User: Which surface of the target does this nanobody cover? The target is a bacterial DUF951 domain-containing protein.

Target sequence: MPGTSFKVGDRITLKKPHPCGGRDWEVYRIGADIGMKCLQCSRRMMLTRRDAERKKISIINSVEVSDRSDSG

Starting nanobody: QVQLVESGGGLVQTGGSLRLSCAASGRTSSLVTMGWFRQAPGKEREFVSSILLSLGDTFYANSVKGRFTISRDNAKNTVYLQMNSLKAEDTAVYYCAAASYYLEGMEGEEDYKYWGQGTQVTVSS

Predicted complex (target, then binder):
Amino acid sequence: MPGTSFKVGDRITLKKPHPCGGRDWEVYRIGADIGMKCLQCSRRMMLTRRDAERKKISIINSVEVSDRSDSG
Amino acid sequence: QVQLVESGGGLVQTGGSLRLSCAASGRTSSLVTMGWFRQAPGKEREFVSSILLSLGDTFYANSVKGRFTISRDNAKNTVYLQMNSLKAEDTAVYYCAAASYYLEGMEGEEDYKYWGQGTQVTVSS
């Protein structure tokens, strides 16, 4: 596995902005592909897991927000 | 890369049915969305239907809802378009299209990177 595990509720910043101008996404679905919802316009996107990992700048796990633990 | 090959086109009478197939080959694990467009003589290529390969969610142009059904067989890397209750205005070249992502509302031909050569569907009255 690559070094990042995606979970529903994670927030991901991608290298290239969404057409609406936003770069921040919330994971809403995990499977063979990663489903993400743009935090600015609510439009949904899906990428393969590999592409999601390759294109992300950062990820904030939803558990980290509540208890300051690293996601792992 | 990815190659797409359509089949199943032909001549059919109004009210009839046809089933189109699109087989994908190459780096198919990179694909997220596959779908169908069509182009009638003298008109722009228009969106018909699409499917998310992993989840199975389907999308349809309003003009074909209730008459056309898209489906997939991921083991064969193939999508199908079952076309029922065909009308003269369904006459067109049908193109298979694919992309390595999904974005809600992607119905423009610029949203899809990979294309087949097209298969002719002719509906006679």

Reply: It covers mainly the strands around target Arg29, Asp33 and Arg43 to Met46, plus the loop bearing His18. All structures and binding outcomes here are computed, and none is measured. Numbering runs sequentially along each chain, without an antibody scheme. Replacements are always in the nanobody, and each mutant is compared with the parent, the best design so far.

User: What do Tyr102Trp and Leu103Glu do together in CDR3? Tyr102 rests on target Met45 and Met46, with a backbone hydrogen bond to Met46, while Leu103 lies against target His18, Pro19 and Arg43.

Reply: The mutant is predicted to bind better and becomes the parent. Trp102 keeps the old contacts and adds target Arg44, while Glu103 trades packing for a hydrogen bond to target His18. The broader ring or the new bond could be responsible. Binder Arg27 also ends up near target Arg50, a like charge.

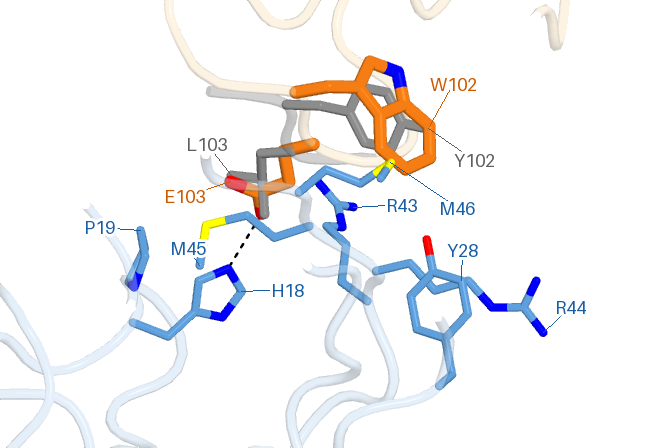
Tyr102Trp and Leu103Glu by target His18 and Arg43 to Met46, with old side chains gray, new ones orange and target residues blue. Here and below, any dashes link polar atoms that lie close in one sampled model; a bond that most other predictions lack is treated as absent in the text.

User: And Trp102Ile? The tryptophan spans target Arg44, Met45 and Met46.

Reply: Computed binding goes down sharply. The model cannot place this mutant reliably. Isoleucine is hydrophobic too, but probably cannot cover these long side chains as a flat aromatic ring does.

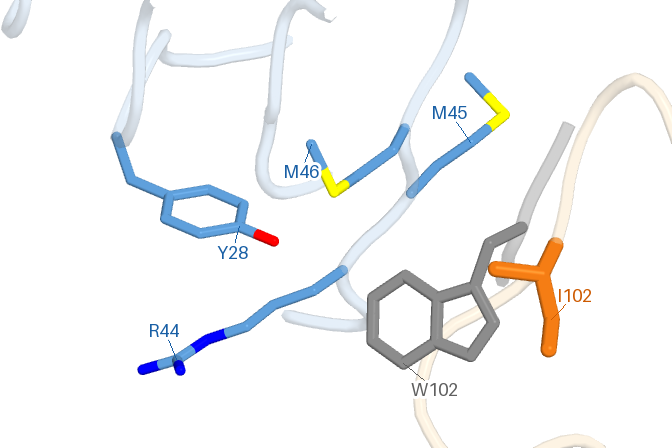
Trp102Ile overlaid on the parent's pose, by target Arg44, Met45 and Met46.

User: What about Ser29Tyr with Val32Gly in CDR1? Ser29 grazes target Thr48, and Val32 sits against target Asp33 and Leu47.

Reply: This mutant ranks far worse. No dependable pose emerges. Glycine removes the valine's packing and may loosen the loop, though the bulky tyrosine could also contribute.

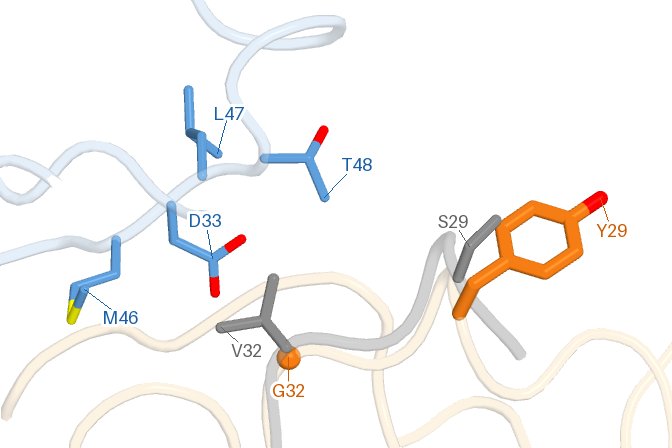
Ser29Tyr and Val32Gly near target Asp33, Leu47 and Thr48.

User: How does Leu52Ile fare in CDR2? The leucine hardly reaches target Met46.

Reply: It is predicted to bind more tightly, so Ile52 is carried forward. The side chain now packs against target Met46. Moving the branch closer to the backbone apparently gives a snugger hydrophobic fit at the same size.

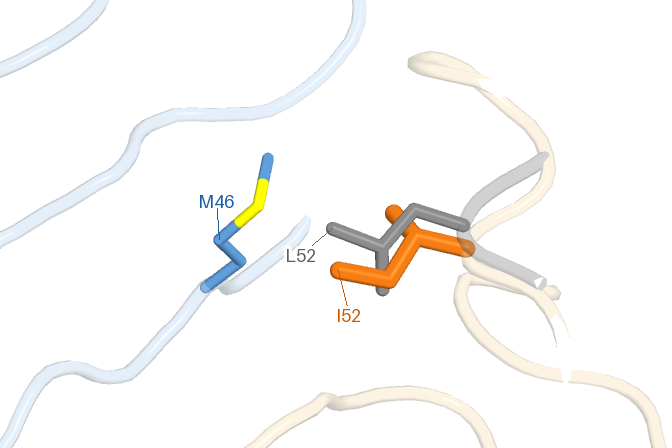
Leu52Ile beside target Met46.

User: What happens with Val32Arg, where the valine rests on target Asp33?

Reply: The mutant is much less likely to bind, by the model. Arg32 forms a salt bridge with target Asp33 and packs against it and Thr48. That pairing evidently does not compensate for losing valine, perhaps because the site suits a compact side chain.

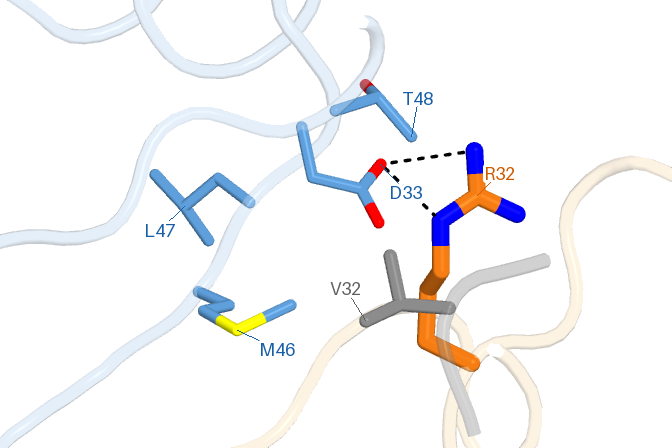
Val32Arg near target Asp33 and Thr48.

User: And Tyr101Phe in CDR3? The tyrosine only brushes target Met46 and Leu47.

Reply: Computed binding is about the same, and the parent stays. Phe101 makes the same faint contacts, suggesting that the hydroxyl contributes little.

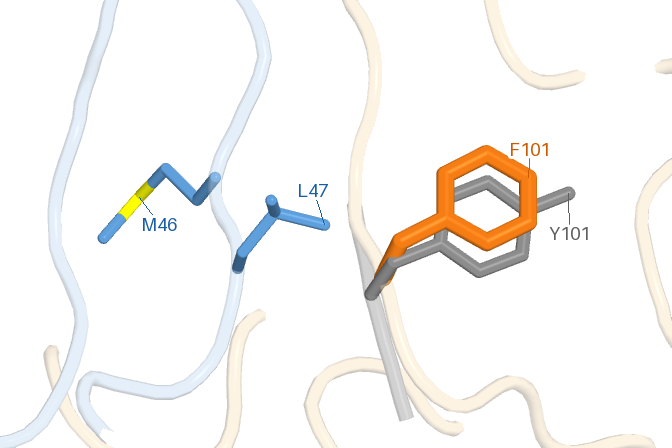
Tyr101Phe beside target Met46 and Leu47.

User: What does Val32Lys do to the valine's contact with target Asp33?

Reply: The mutant is predicted to bind far more weakly. Its placement is too uncertain to read contacts from. As with arginine, a long, positive side chain seems a poor substitute, despite the acid nearby.

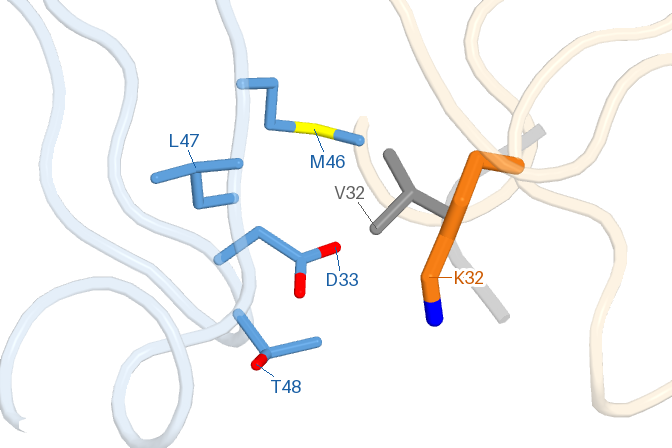
Val32Lys near target Asp33, Leu47 and Thr48.

User: Suppose Val32Pro comes with Glu103Lys. Val32 lies on target Asp33, while Glu103 hydrogen-bonds to target His18 and rests against Met45.

Reply: Computed binding falls steeply. The model settles on no trustworthy arrangement. Proline constrains the CDR1 backbone, and lysine brings positive charge toward target Arg43 and Arg44, so either could be the cause.

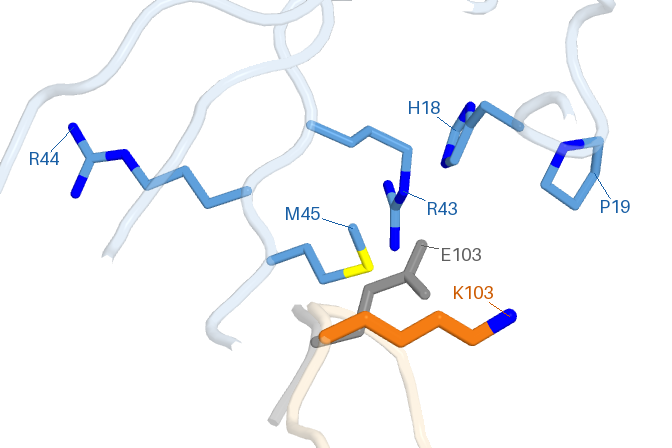
Glu103Lys near target His18, Arg43, Arg44 and Met45.

User: How about Val32Ser, at that same contact with target Asp33?

Reply: It ranks far worse. Ser32 only skims target Asp33 and Thr48. Being small is apparently not enough, and the valine's branched, nonpolar bulk probably fills space that serine leaves open.

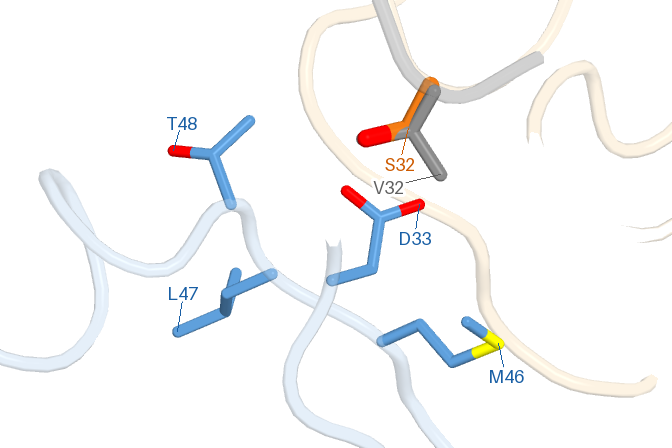
Val32Ser near target Asp33 and Thr48.

User: And Val32Pro with Ile52Leu? The old residues pack against target Asp33 and Met46, respectively.

Reply: This pair is predicted to bind much worse. Pro32 still packs on target Asp33 and adds Thr48, while Leu52 scarcely reaches Met46. Undoing the earlier gain at position 52 probably costs something, and proline may distort CDR1, but their shares are unresolved.

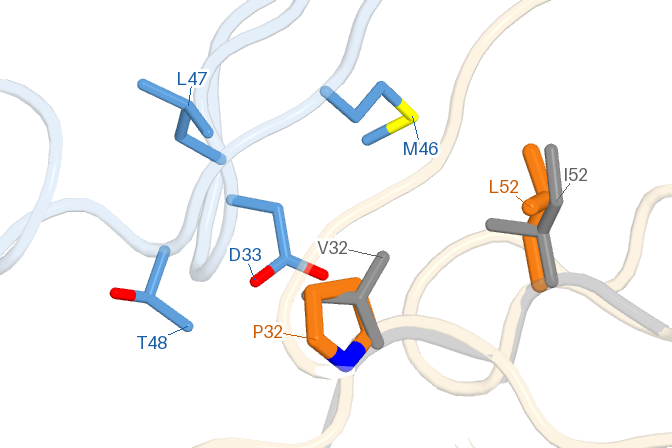
Val32Pro and Ile52Leu near target Asp33, Met46 and Thr48.

User: What comes of Tyr101Arg, given the tyrosine's light touch on target Met46 and Leu47?

Reply: The ranking hardly moves, and Tyr101 stays. Arg101 brushes the same residues. With both phenylalanine and arginine tolerated, this position appears peripheral.

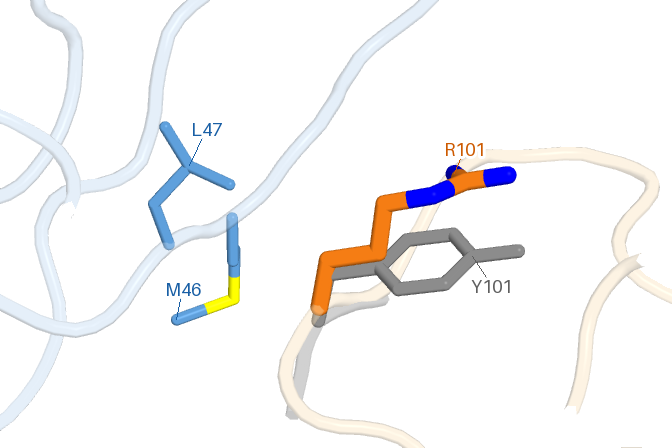
Tyr101Arg beside target Met46 and Leu47.

User: Consider Arg27Pro with Glu103Ala. Arg27 sits near target Arg50, and Glu103 bonds to target His18 while lying against Met45.

Reply: Computed binding goes down. Pro27 has no stable contact with the target. Ala103 keeps target Met45 but loses the His18 bond, and binder Glu104 loses a backbone hydrogen bond to target Arg43. These losses may outweigh any relief from repulsion, though proline could carry its own cost.

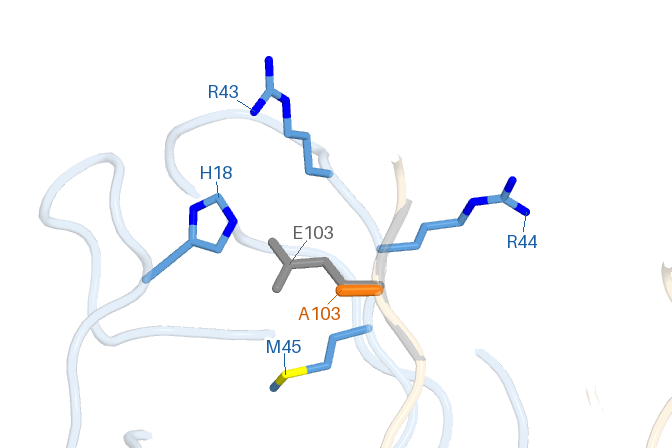
Glu103Ala near target His18, Arg43 and Met45.

User: What about Ser29Gly with Ser100Lys? Both serines graze target Thr48, and Ser100 also grazes target Asp51.

Reply: Predicted binding is essentially unchanged, so neither is kept. Gly29 still skims target Thr48, and Lys100 lightly touches target Leu47 and Asp51 without forming a salt bridge. Both positions seem to lie on the rim.

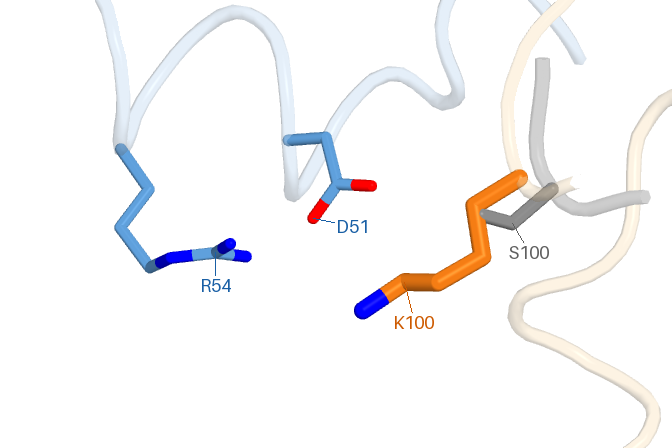
Ser100Lys near target Asp51 and Arg54.

User: And Val32Ala with Leu55Ala? Val32 rests on target Asp33, and Leu55, in CDR2, on target Arg29 and Met46.

Reply: By the model, this mutant is far less likely to bind. Ala32 barely reaches target Asp33, and Ala55 loses target Met46 and only grazes Arg29. Binder Ser54 gains packing on target Asp33, but trimming both hydrophobic side chains probably leaves too much surface uncovered.

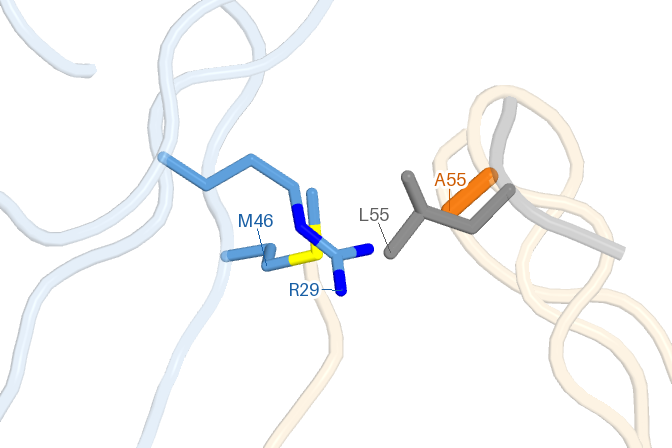
Leu55Ala beside target Arg29 and Met46.

User: How does Arg27Lys compare? The arginine is close to target Arg50.

Reply: It ranks about level with the parent, which is retained. Lys27 leaves a positive charge near target Arg50, so the electrostatics probably change little.

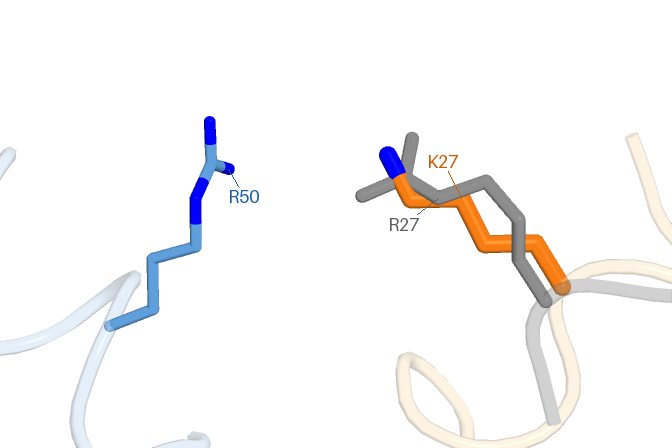
Arg27Lys near target Arg50.

User: What happens when Val32Ala accompanies Ser54Asp? Val32 packs against target Asp33, and Ser54 hydrogen-bonds to it.

Reply: The mutant is predicted to bind much more weakly. The model finds no convincing pose. Losing valine fits the earlier pattern, although placing an acid beside target Asp33 could also matter.

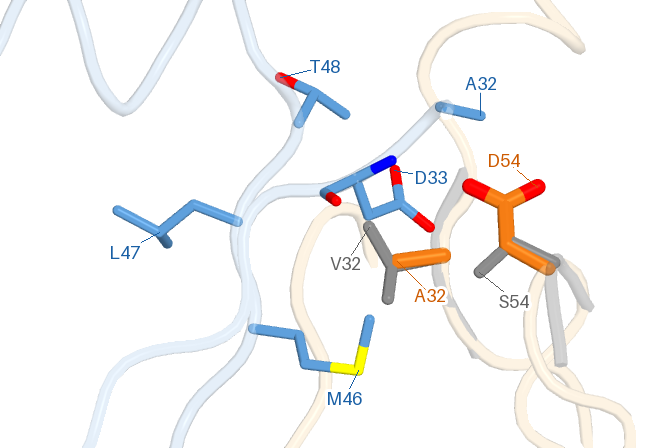
Val32Ala and Ser54Asp overlaid on the parent's pose, near target Ala32 and Asp33.

User: And Ser54Asp with Ser29Arg? Ser54 has that bond to target Asp33, while Ser29 just brushes target Thr48.

Reply: Computed binding holds roughly steady, and the parent stays. Arg29 makes no lasting contact. Asp54 hydrogen-bonds to the backbone of target Ala32 and Asp33 and packs on Ala32, perhaps offsetting the repulsion from Asp33. That tolerance points to Val32Ala as the likelier problem in the previous mutant.

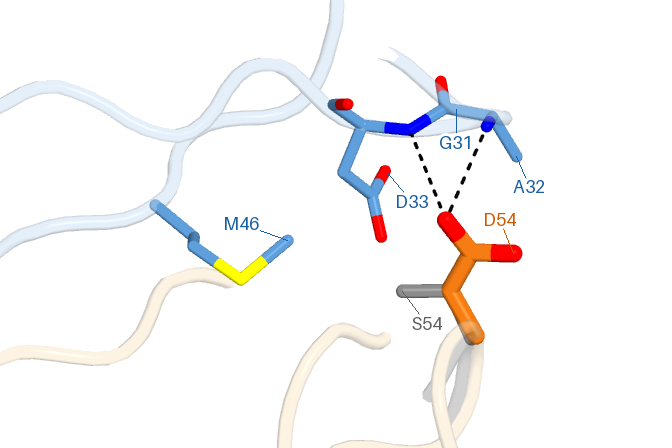
Ser54Asp near target Gly31, Ala32 and Asp33.

User: What do Leu55Phe and Ser100Ala do? Leu55 lies on target Arg29 and Met46, and Ser100 skims target Thr48 and Asp51.

Reply: Computed binding goes up, and this mutant becomes the parent. Phe55 keeps both contacts and extends over target Ile30, Gly31 and Asp33, while Ala100 only grazes target Asp51. The ring's wider coverage is the likelier explanation, though neither replacement appears alone.

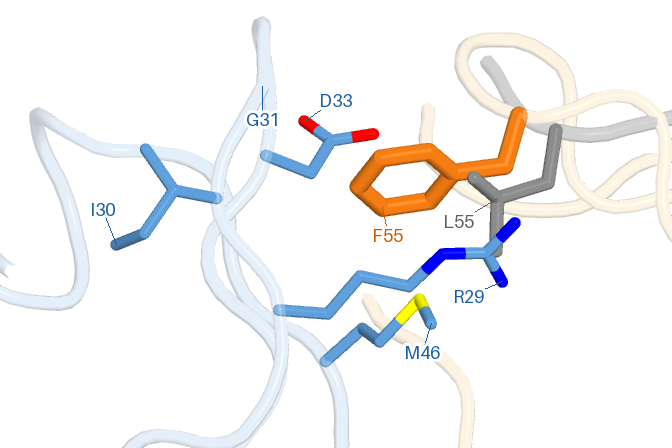
Leu55Phe by target Arg29, Ile30, Gly31, Asp33 and Met46.

User: What about Ser54Ile with Gly105Asn? Ser54 bonds to and packs against target Asp33, and Gly105, in CDR3, hardly touches target Arg43.

Reply: The mutant ranks worse. Ile54 packs on target Ala32 and Asp33 without a hydrogen bond, and binder Val32 loses its packing on Asp33. Asn105 remains marginal. The lost polar partner is a plausible cause, though replacing glycine could also strain CDR3.

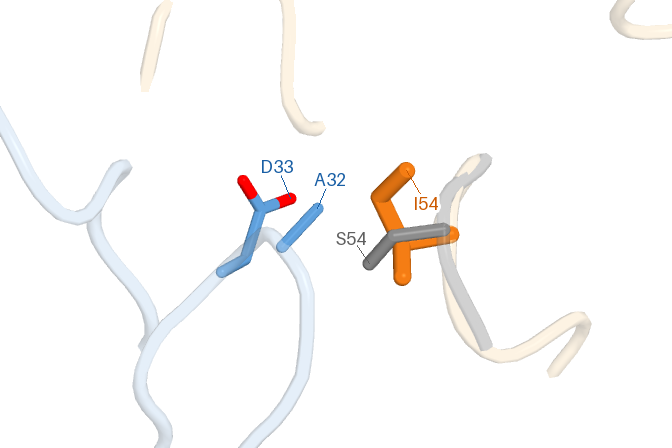
Ser54Ile beside target Ala32 and Asp33.

User: Which design comes out best overall?

Reply: The one carrying Leu52Ile, Leu55Phe, Ser100Ala, Tyr102Trp and Leu103Glu. It is predicted to bind far better than the starting nanobody, with a confidently modelled interface.

Final nanobody: QVQLVESGGGLVQTGGSLRLSCAASGRTSSLVTMGWFRQAPGKEREFVSSIILSFGDTFYANSVKGRFTISRDNAKNTVYLQMNSLKAEDTAVYYCAAAAYWEEGMEGEEDYKYWGQGTQVTVSS

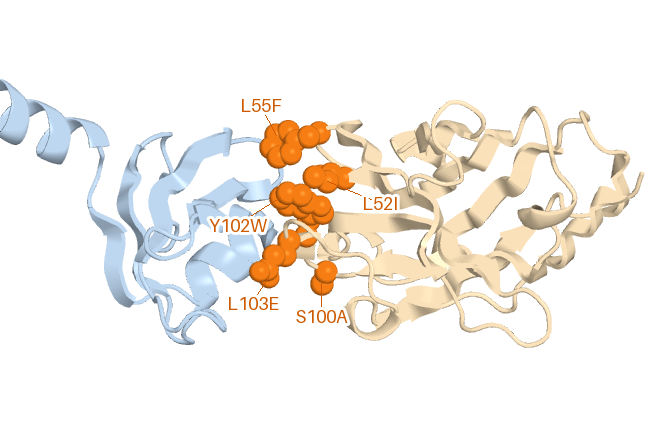
The whole final complex, with the target pale blue, the binder pale orange and side chains that differ from the start as orange spheres.

User: So what does this target want from a binder?

Reply: The predictions favor hydrophobic cover around target Met46: isoleucine at binder position 52, phenylalanine at 55 and a large aromatic ring at 102. Binder Trp102 and Glu104 also pair with the target's backbone at Met46 and Arg44.

Acidic side chains suit the surrounding polar residues. Binder Glu103 hydrogen-bonds to target His18, while binder Glu104 and Asp57 form salt bridges with target Arg44 and Arg29, respectively, although those two positions are never varied. Beside target Asp33, the predictions favor valine at binder position 32 and a small hydrogen-bonding residue at 54. Binder positions 29, 100 and 101 appear more permissive.

They argue against swapping the ring at 102 for isoleucine and, above all, against replacing Val32. Every mutant lacking that valine ranks far worse, even one that gains a salt bridge.